# Fitting an antibody to the helical face of a P-II protein

How do you grip a surface where greasy side chains are mixed in with charged ones? This largely helical site on nitrogen regulatory protein P-II, from Alphaproteobacteria, posed that problem. A binder had to cover leucines, alanines and prolines while leaving the neighboring acids and arginines either a polar partner or access to water.

Target sequence: MSISATQRVRIEILVDAPLVRLVVATAKEAGVTGYTLVRALGGEGAGGAWREDRVTGAADTKMIFLSVTTTEVADQLVEAFTPLLDSHRLIVWRSMVEVIRSEKF

Starting antibody Fv: VH: EVKLEESGGGLVQPGGSMKLSCAASGFTIRFHMMDWVRQSPEKGLEWVAEIRTDNGEIATNYAESVKGRFTISRDDSRSVVYLQMNNLKPEDTGIYYCTGVWFIYWGQGTTLTVSS VL: DIVLTQSPASLAVSLGQRATISCRASESVHLDLGNELNWFQQKAGQPPKFLIYAATLLHSGVPARFSGSGSGTDFSLIIHPVEEDDTAVYFCQQTLETPYTFGGGTKLEIK

Predicted starting complex, target first:
């Protein structure tokens, strides 16, 4: 008998560290019940390079908000973040995943 | 495009009542904090009330100066936020702004004058 | 309640010069990873317009000549170089806790 696996949506949001509170609050209002914050070490985009170890302080640090949730909640979350995408320069992406022990997600 | 449009202001006598409406478009209001902020020459910008969803239920907060007199509410299907204002006082006079999505978006304001 | 004190109440700045507007909070508005401090611009007859979130981050579409700095209790809005279009009143706002409060405003005029 194989281990049961259930499909879920993995949502990730790249955000400036000072704005994590806003992202978490918005996600909870959209129905997210669990999340993980992942520290980004550095990167480069259209606005230039950035790195965690720069002398410019915490405002240049980026975080990834990570949540694995149902398709319904993921759709609501994407809808909730739509008015914030340009204004807060969020990068949002999602992927389909299979989870083990689906009751945790 | 996000748009907020207030209506319902006007002249009212002290002790009277007024209901403001804020029509929202371009986003889903139940996912966001929605607020009323008023402005007067004497007090500047003053936060009045907020409405949001907390654990699937509506949650509200009020400035102390309006608590018990004002009620914020919303109709998610019509995408409208309301402010019911009772027992109005001269110090409630001002321009009332509907603001949303963490104070990013503002309407044009509607003027309330409380005067005899 | 967190009181925000802006200074000066008004200033006149020549075209092309630097304007600096101060906002001081009665207690820290820093939480976790950032400061809960916004800046707004309000031109005559218009609603406030969002400029800066989290003390230092420019809202989309705001010109790069605007910048914010500070942490904890002491914050600044800097406009450099000042242009005629910058004639407005500028407000700071804290969003750490209700009641959300605003500074008294700083009127900027171009001489």

All structures and binding effects here came from computation, and only experiments could confirm them. The prefixes H: and L: mark the antibody's heavy and light chains, and unprefixed residues belong to the target. Numbering runs sequentially along each chain. Each mutant was built from and compared with the best design so far, called the reference.

## 1. H:R52K

H:Arg52, in CDR-H2, only grazed Glu29. Changing it to lysine was predicted to leave binding about the same, and the starting design remained the reference. Lysine kept both the positive charge and the marginal contact, so the target probably saw little difference.

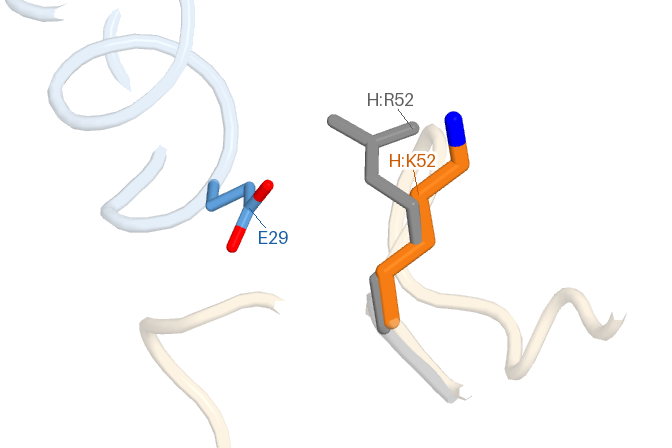
H:R52K beside Glu29, with the old side chain in gray, the new one in orange and the target in blue. The close-ups each come from a single predicted structure, whose polar contacts are dashed; the text goes by what most predictions agree on, which may be fewer bonds.

## 2. H:V101A + L:L31M + L:L33I

H:Val101 in CDR-H3 rested against Leu84. In CDR-L1, L:Leu31 lay against Arg21, and L:Leu33 covered Ala17 and Val20. The predicted effect was strongly negative, and the mutant could not be placed reliably on the target. Alanine may have left a gap beside Leu84, though either reshaped leucine could also have contributed.

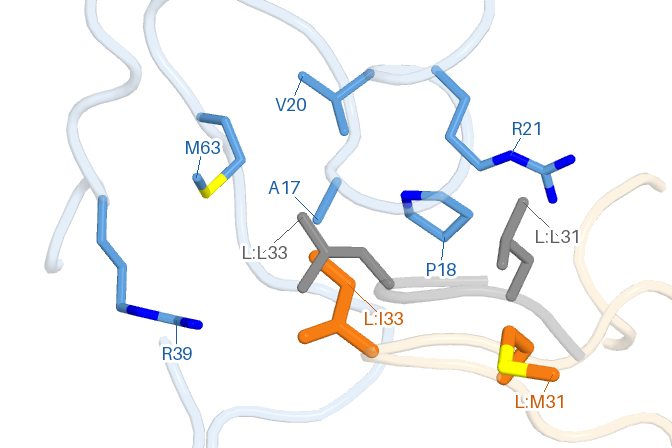
L:L33I + L:L31M near Ala17, Val20 and Arg21.

## 3. H:R52M + L:S60A

H:Arg52 sat just within reach of Glu29, while L:Ser60 in CDR-L2 skimmed Asp86 and Ser87. Predicted binding hardly moved, and neither change was kept. Alanine settled against Ser87, and methionine stayed at the fringe of Glu29, suggesting that the arginine's charge had contributed little.

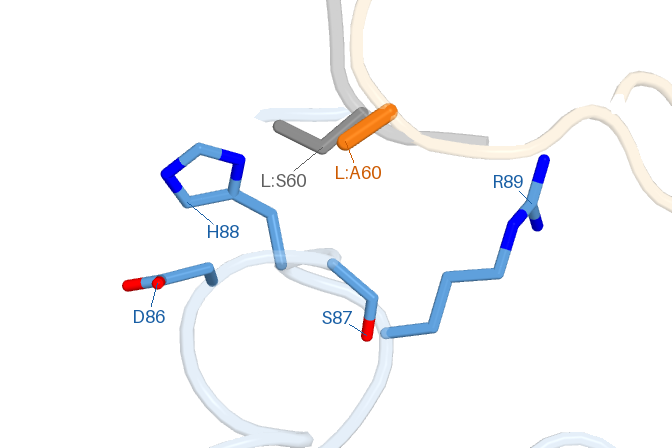
L:S60A with Asp86, Ser87, His88 and Arg89.

## 4. H:T28I + H:H32M + L:G34P

In CDR-H1, H:Thr28 hydrogen-bonded to Glu79. H:His32 leaned on Pro83 and hydrogen-bonded to the Ala80 backbone and, through its own backbone, to Glu29. L:Gly34 brushed Pro18.

Together, the changes were predicted to weaken binding greatly, and no trustworthy complex emerged. Isoleucine and methionine cannot donate side-chain hydrogen bonds, and proline may have strained CDR-L1, but these effects could not be separated.

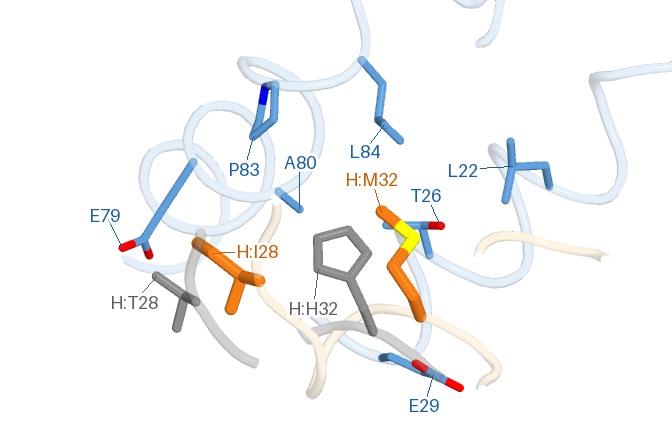
H:H32M + H:T28I near Glu29, Glu79, Ala80 and Pro83.

## 5. H:F31Q + H:W102G + L:T56S

H:Phe31 nestled among Glu29, Ala30, Gln76, Glu79 and Ala80. H:Trp102 covered Leu22, and L:Thr56 scarcely reached Ala59. Predicted binding fell sharply, leaving the new contacts uncertain. Losing two aromatic side chains probably removed much of the nonpolar surface that fitted against the helices.

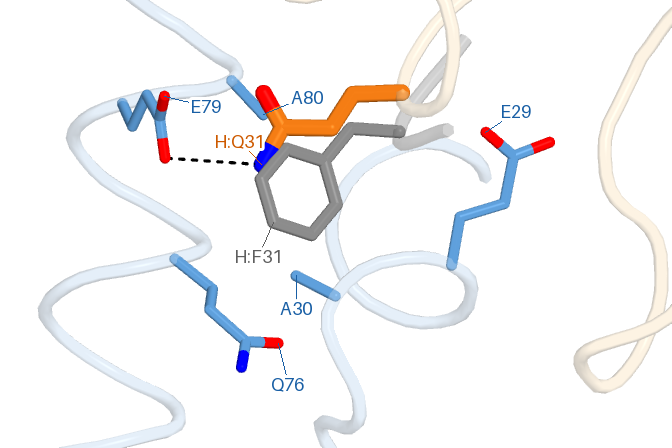
H:F31Q among Glu29, Ala30, Gln76, Glu79 and Ala80.

## 6. H:F31D + L:L33V + L:L57G

Here H:Phe31 was changed along with L:Leu33, the neighbor of Ala17 and Val20, and L:Leu57, which lay across Asp16, Pro18 and Leu19. This mutant was predicted to bind far more weakly and had no dependable bound arrangement. Aspartate plausibly repelled Glu29 and Glu79, while glycine left no side chain to cover Pro18 and Leu19.

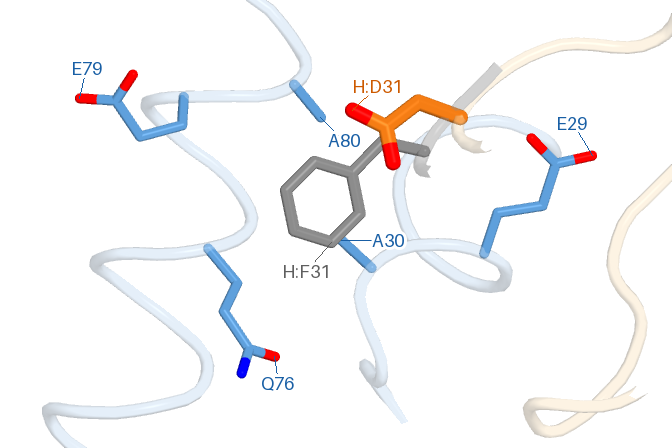
H:F31D with Glu29, Glu79 and their neighbors.

## 7. L:H59Q

L:His59 in CDR-L2 rested on Ser87. The predicted effect of glutamine was neutral, so the reference stood. Glutamine made the same contact, suggesting that a polar side chain of similar reach could stand in for the ring.

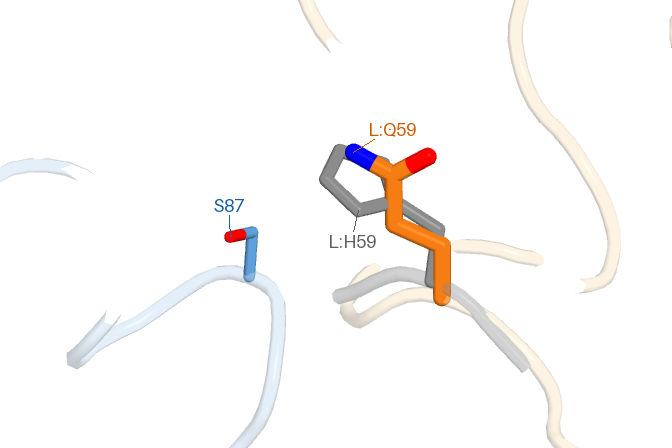
L:H59Q beside Ser87.

## 8. L:L58P + L:H59Y + L:S60N

Along CDR-L2, L:Leu58 grazed Arg89, L:His59 met Ser87, and L:Ser60 lightly touched Asp86 and Ser87. Replacing all three made little difference to predicted binding, and none was carried forward.

The L:Pro58 backbone hydrogen-bonded to Arg89, and L:Asn60 to the Asp86 backbone. Tyrosine and asparagine both touched Ser87, and H:Tyr105 gained packing against Pro83. The added hydrogen bonds may merely have replaced bonds to water.

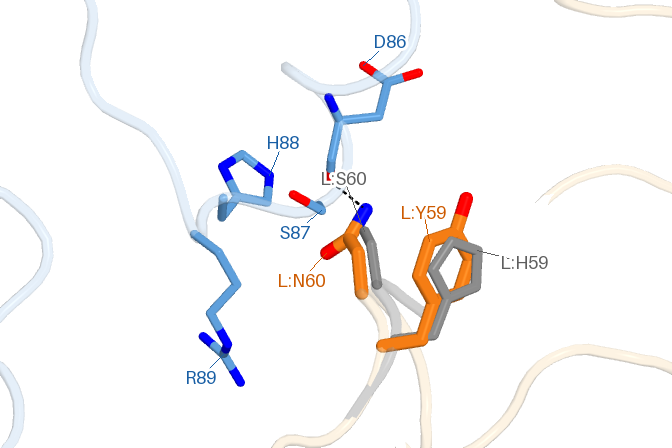
L:S60N + L:H59Y beside the stretch from Asp86 to Arg89.

## 9. H:T53S + L:L33Y + L:T95S

H:Thr53 in CDR-H2 and L:Thr95 in CDR-L3 made only glancing contact with Glu29 and Arg21, respectively, while L:Leu33 sat on Ala17 and Val20. The combination was predicted to strengthen binding and became the reference.

L:Tyr33 kept the leucine's partners and also reached Met63. Through their backbones, H:Ser53 hydrogen-bonded to Glu29 and L:Ser95 to Arg21. The larger ring may have buried more surface, or the smaller serines may have let their loops settle closer.

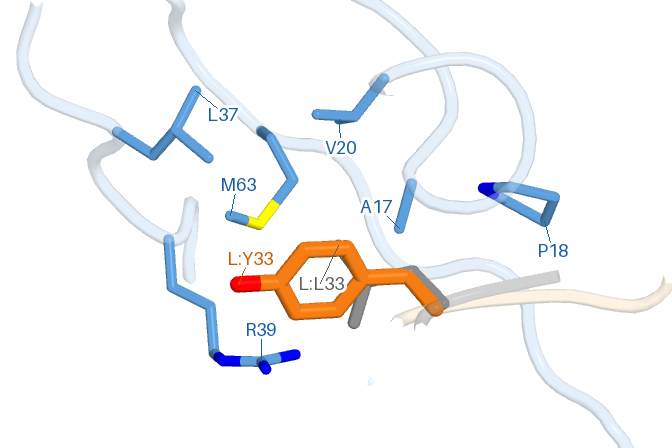
L:L33Y near Ala17, Val20 and Met63.

## 10. H:T28P + H:V101A + L:L96D

H:Thr28 touched and hydrogen-bonded to Glu79, H:Val101 met Leu84, and the L:Leu96 backbone bonded to Arg21. The predicted effect was large and negative, with no reliable model of the contacts. Proline removed the hydroxyl that served Glu79. H:V101A had now appeared in two steep declines, which made it suspect, although it was not tested alone.

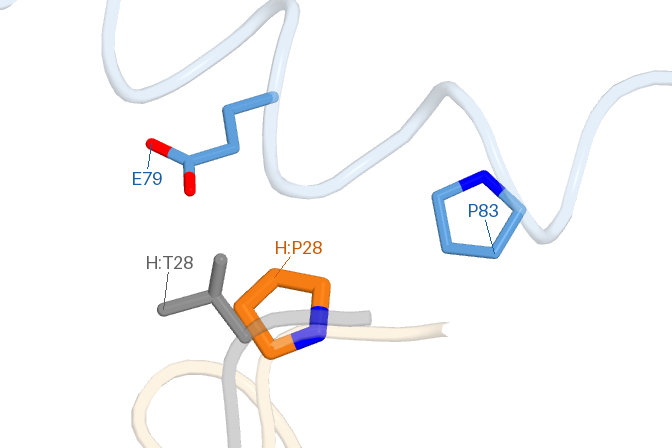
H:T28P beside Glu79 and Pro83.

## 11. H:M33P + L:G34A

H:Met33 in CDR-H1 had no consistent target partner, and L:Gly34 in CDR-L1 only brushed Pro18. The predicted effect was positive, and both changes entered the reference.

Alanine pressed against Pro18, while H:Pro33 still made no lasting contact. L:Tyr53 regained a hydrogen bond to the Ser87 backbone, but L:Tyr33 lost Met63, H:Trp102 lost its packing against Arg21, and L:Ser95 lost its bond to that arginine. The added methyl group or stiffer loops may have helped, though these mixed contacts did not settle the cause.

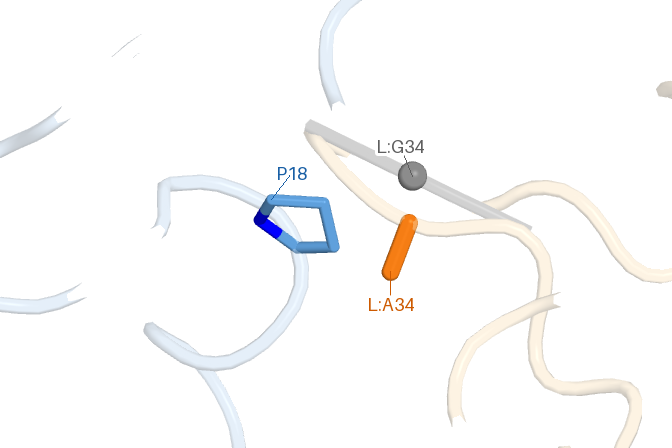
L:G34A beside Pro18.

## 12. L:Y33V

In the new reference, L:Tyr33 lay against Ala17 and Val20. Valine left predicted binding essentially unchanged, and tyrosine stayed. The smaller residue kept Ala17 and traded Val20 for Ala58, so an aromatic ring seemed dispensable in this version of the loop.

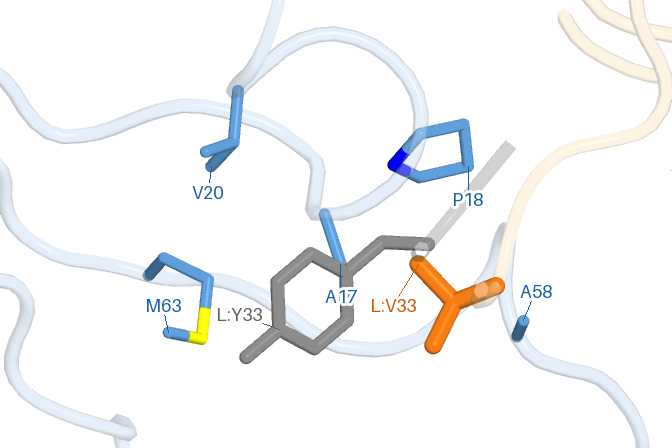
L:Y33V with Ala17, Val20, Ala58 and Met63.

## 13. H:F27Y + H:F31G + H:S53A

H:Phe27 in CDR-H1 rested on Pro83, H:Phe31 spanned the surface between Ala30 and Ala80, and H:Ser53 skimmed Glu29. These changes were predicted to weaken binding severely, and the antibody's placement became uncertain. Removing the entire H:Phe31 side chain was the likeliest cause, though the other changes may have added to it.

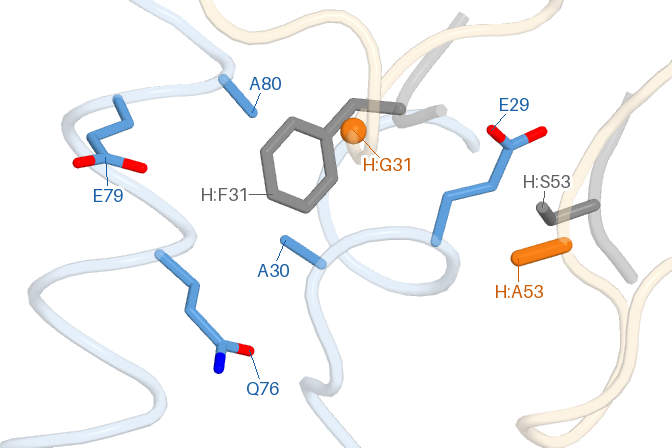
H:F31G + H:S53A near Glu29, Ala30, Gln76, Glu79 and Ala80.

## 14. H:F31S + L:L96Y

H:Phe31 occupied its niche beside Ala30 and Ala80, while L:Leu96 in CDR-L3 now hardly reached Arg21. Predicted binding was much weaker, with no credible complex to inspect. Serine was probably too small and polar to replace the ring, although a bulky tyrosine might also have crowded CDR-L3.

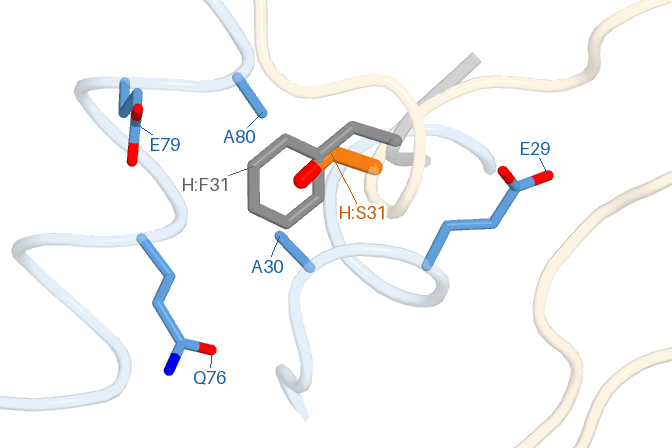
H:F31S with Ala30, Ala80 and the surrounding target residues.

## 15. H:S53K + H:N55T

H:Ser53 and H:Asn55, both in CDR-H2, lay at the margin of Glu29. The pair of changes was predicted to weaken binding and was dropped. Lysine lay against Glu29, and the threonine backbone hydrogen-bonded to it. Those apparently favorable contacts did not explain the decline.

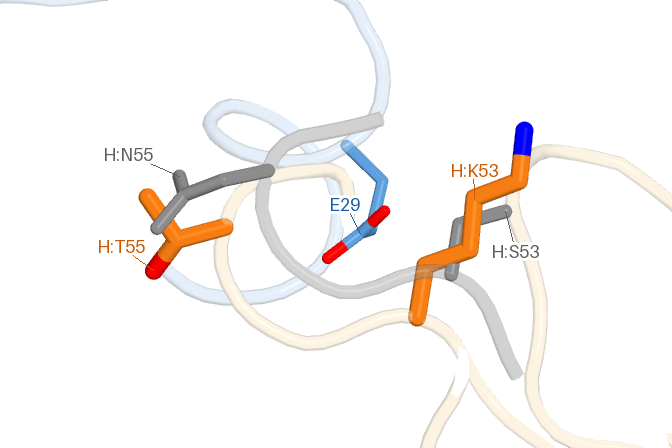
H:N55T + H:S53K beside Glu29.

## 16. L:Y53Q

L:Tyr53, a framework residue next to CDR-L2, touched Leu19, Ser87 and His88 and hydrogen-bonded to the Ser87 backbone. Glutamine was predicted to strengthen binding, and this mutant became the reference.

L:Gln53 stayed against Leu19 and His88 but hydrogen-bonded to His88 instead, while L:Ser60 gained a bond to the Asp86 backbone. The slimmer, more flexible amide may have suited the histidine and let the neighboring loop fit more closely.

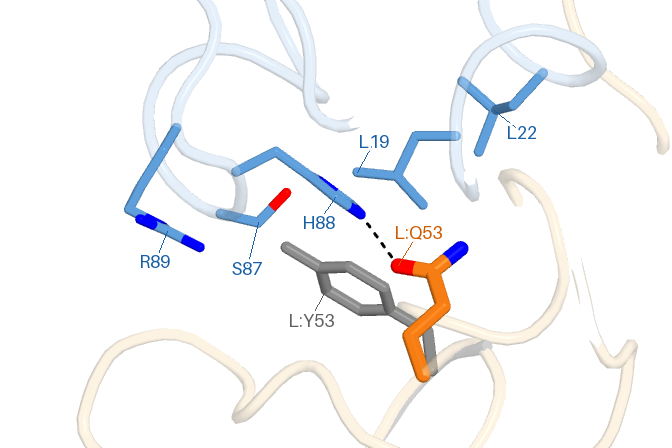
L:Y53Q near Leu19, Ser87 and His88.

## The resulting design

Mutant 16 was the best overall, carrying H:M33P + H:T53S + L:L33Y + L:G34A + L:Y53Q + L:T95S. It was predicted to bind far better than the starting antibody, with moderate confidence in the modelled interface.

Final sequence: VH: EVKLEESGGGLVQPGGSMKLSCAASGFTIRFHPMDWVRQSPEKGLEWVAEIRSDNGEIATNYAESVKGRFTISRDDSRSVVYLQMNNLKPEDTGIYYCTGVWFIYWGQGTTLTVSS VL: DIVLTQSPASLAVSLGQRATISCRASESVHLDYANELNWFQQKAGQPPKFLIQAATLLHSGVPARFSGSGSGTDFSLIIHPVEEDDTAVYFCQQSLETPYTFGGGTKLEIK

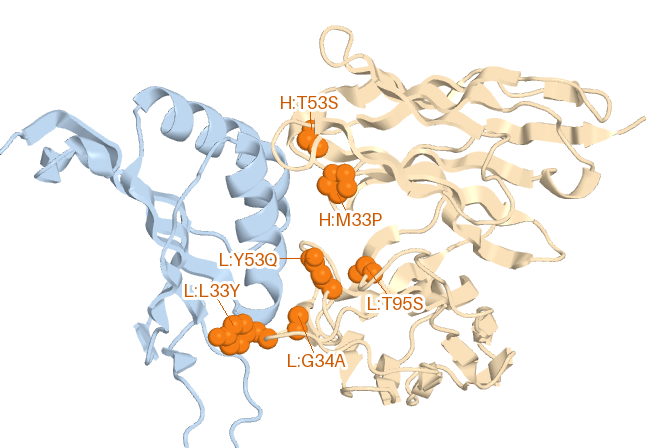
The final complex, with the target in pale blue, the antibody in pale orange and the side chains changed from the start as orange spheres.

## What this target wants from a binder

The predictions favored a nonpolar center: H:Phe31 against Ala30 and Ala80, H:Phe27 and H:Val101 around Pro83 and Leu84, H:Trp102 on Leu22, and L:Leu57 across Pro18 and Leu19. Polar partners flanked it, with H:Thr28 bonding to Glu79, H:Arg30 to Gln76 and H:His32 to the Ala80 backbone, and L:Glu36 forming a salt bridge with Arg21. None of these was changed alone, so their individual importance remained an inference.

The clearest preference was for glutamine over tyrosine at L:53, beside His88. Alanine at L:34, proline at H:33, tyrosine at L:33 and serines at H:53 and L:95 were favored only as parts of combinations, and valine later served about equally at L:33. H:52 and L:58 through L:60 tolerated varied chemistry.

Above all, the predictions argued against small or polar replacements for H:Phe31, since every mutant carrying one fared far worse. They also discouraged combinations that trimmed H:Val101, removed the H:Thr28 hydroxyl or replaced L:Leu96. They favored keeping the central packing intact and adjusting the fit around it, where extra contacts alone did not guarantee stronger predicted binding.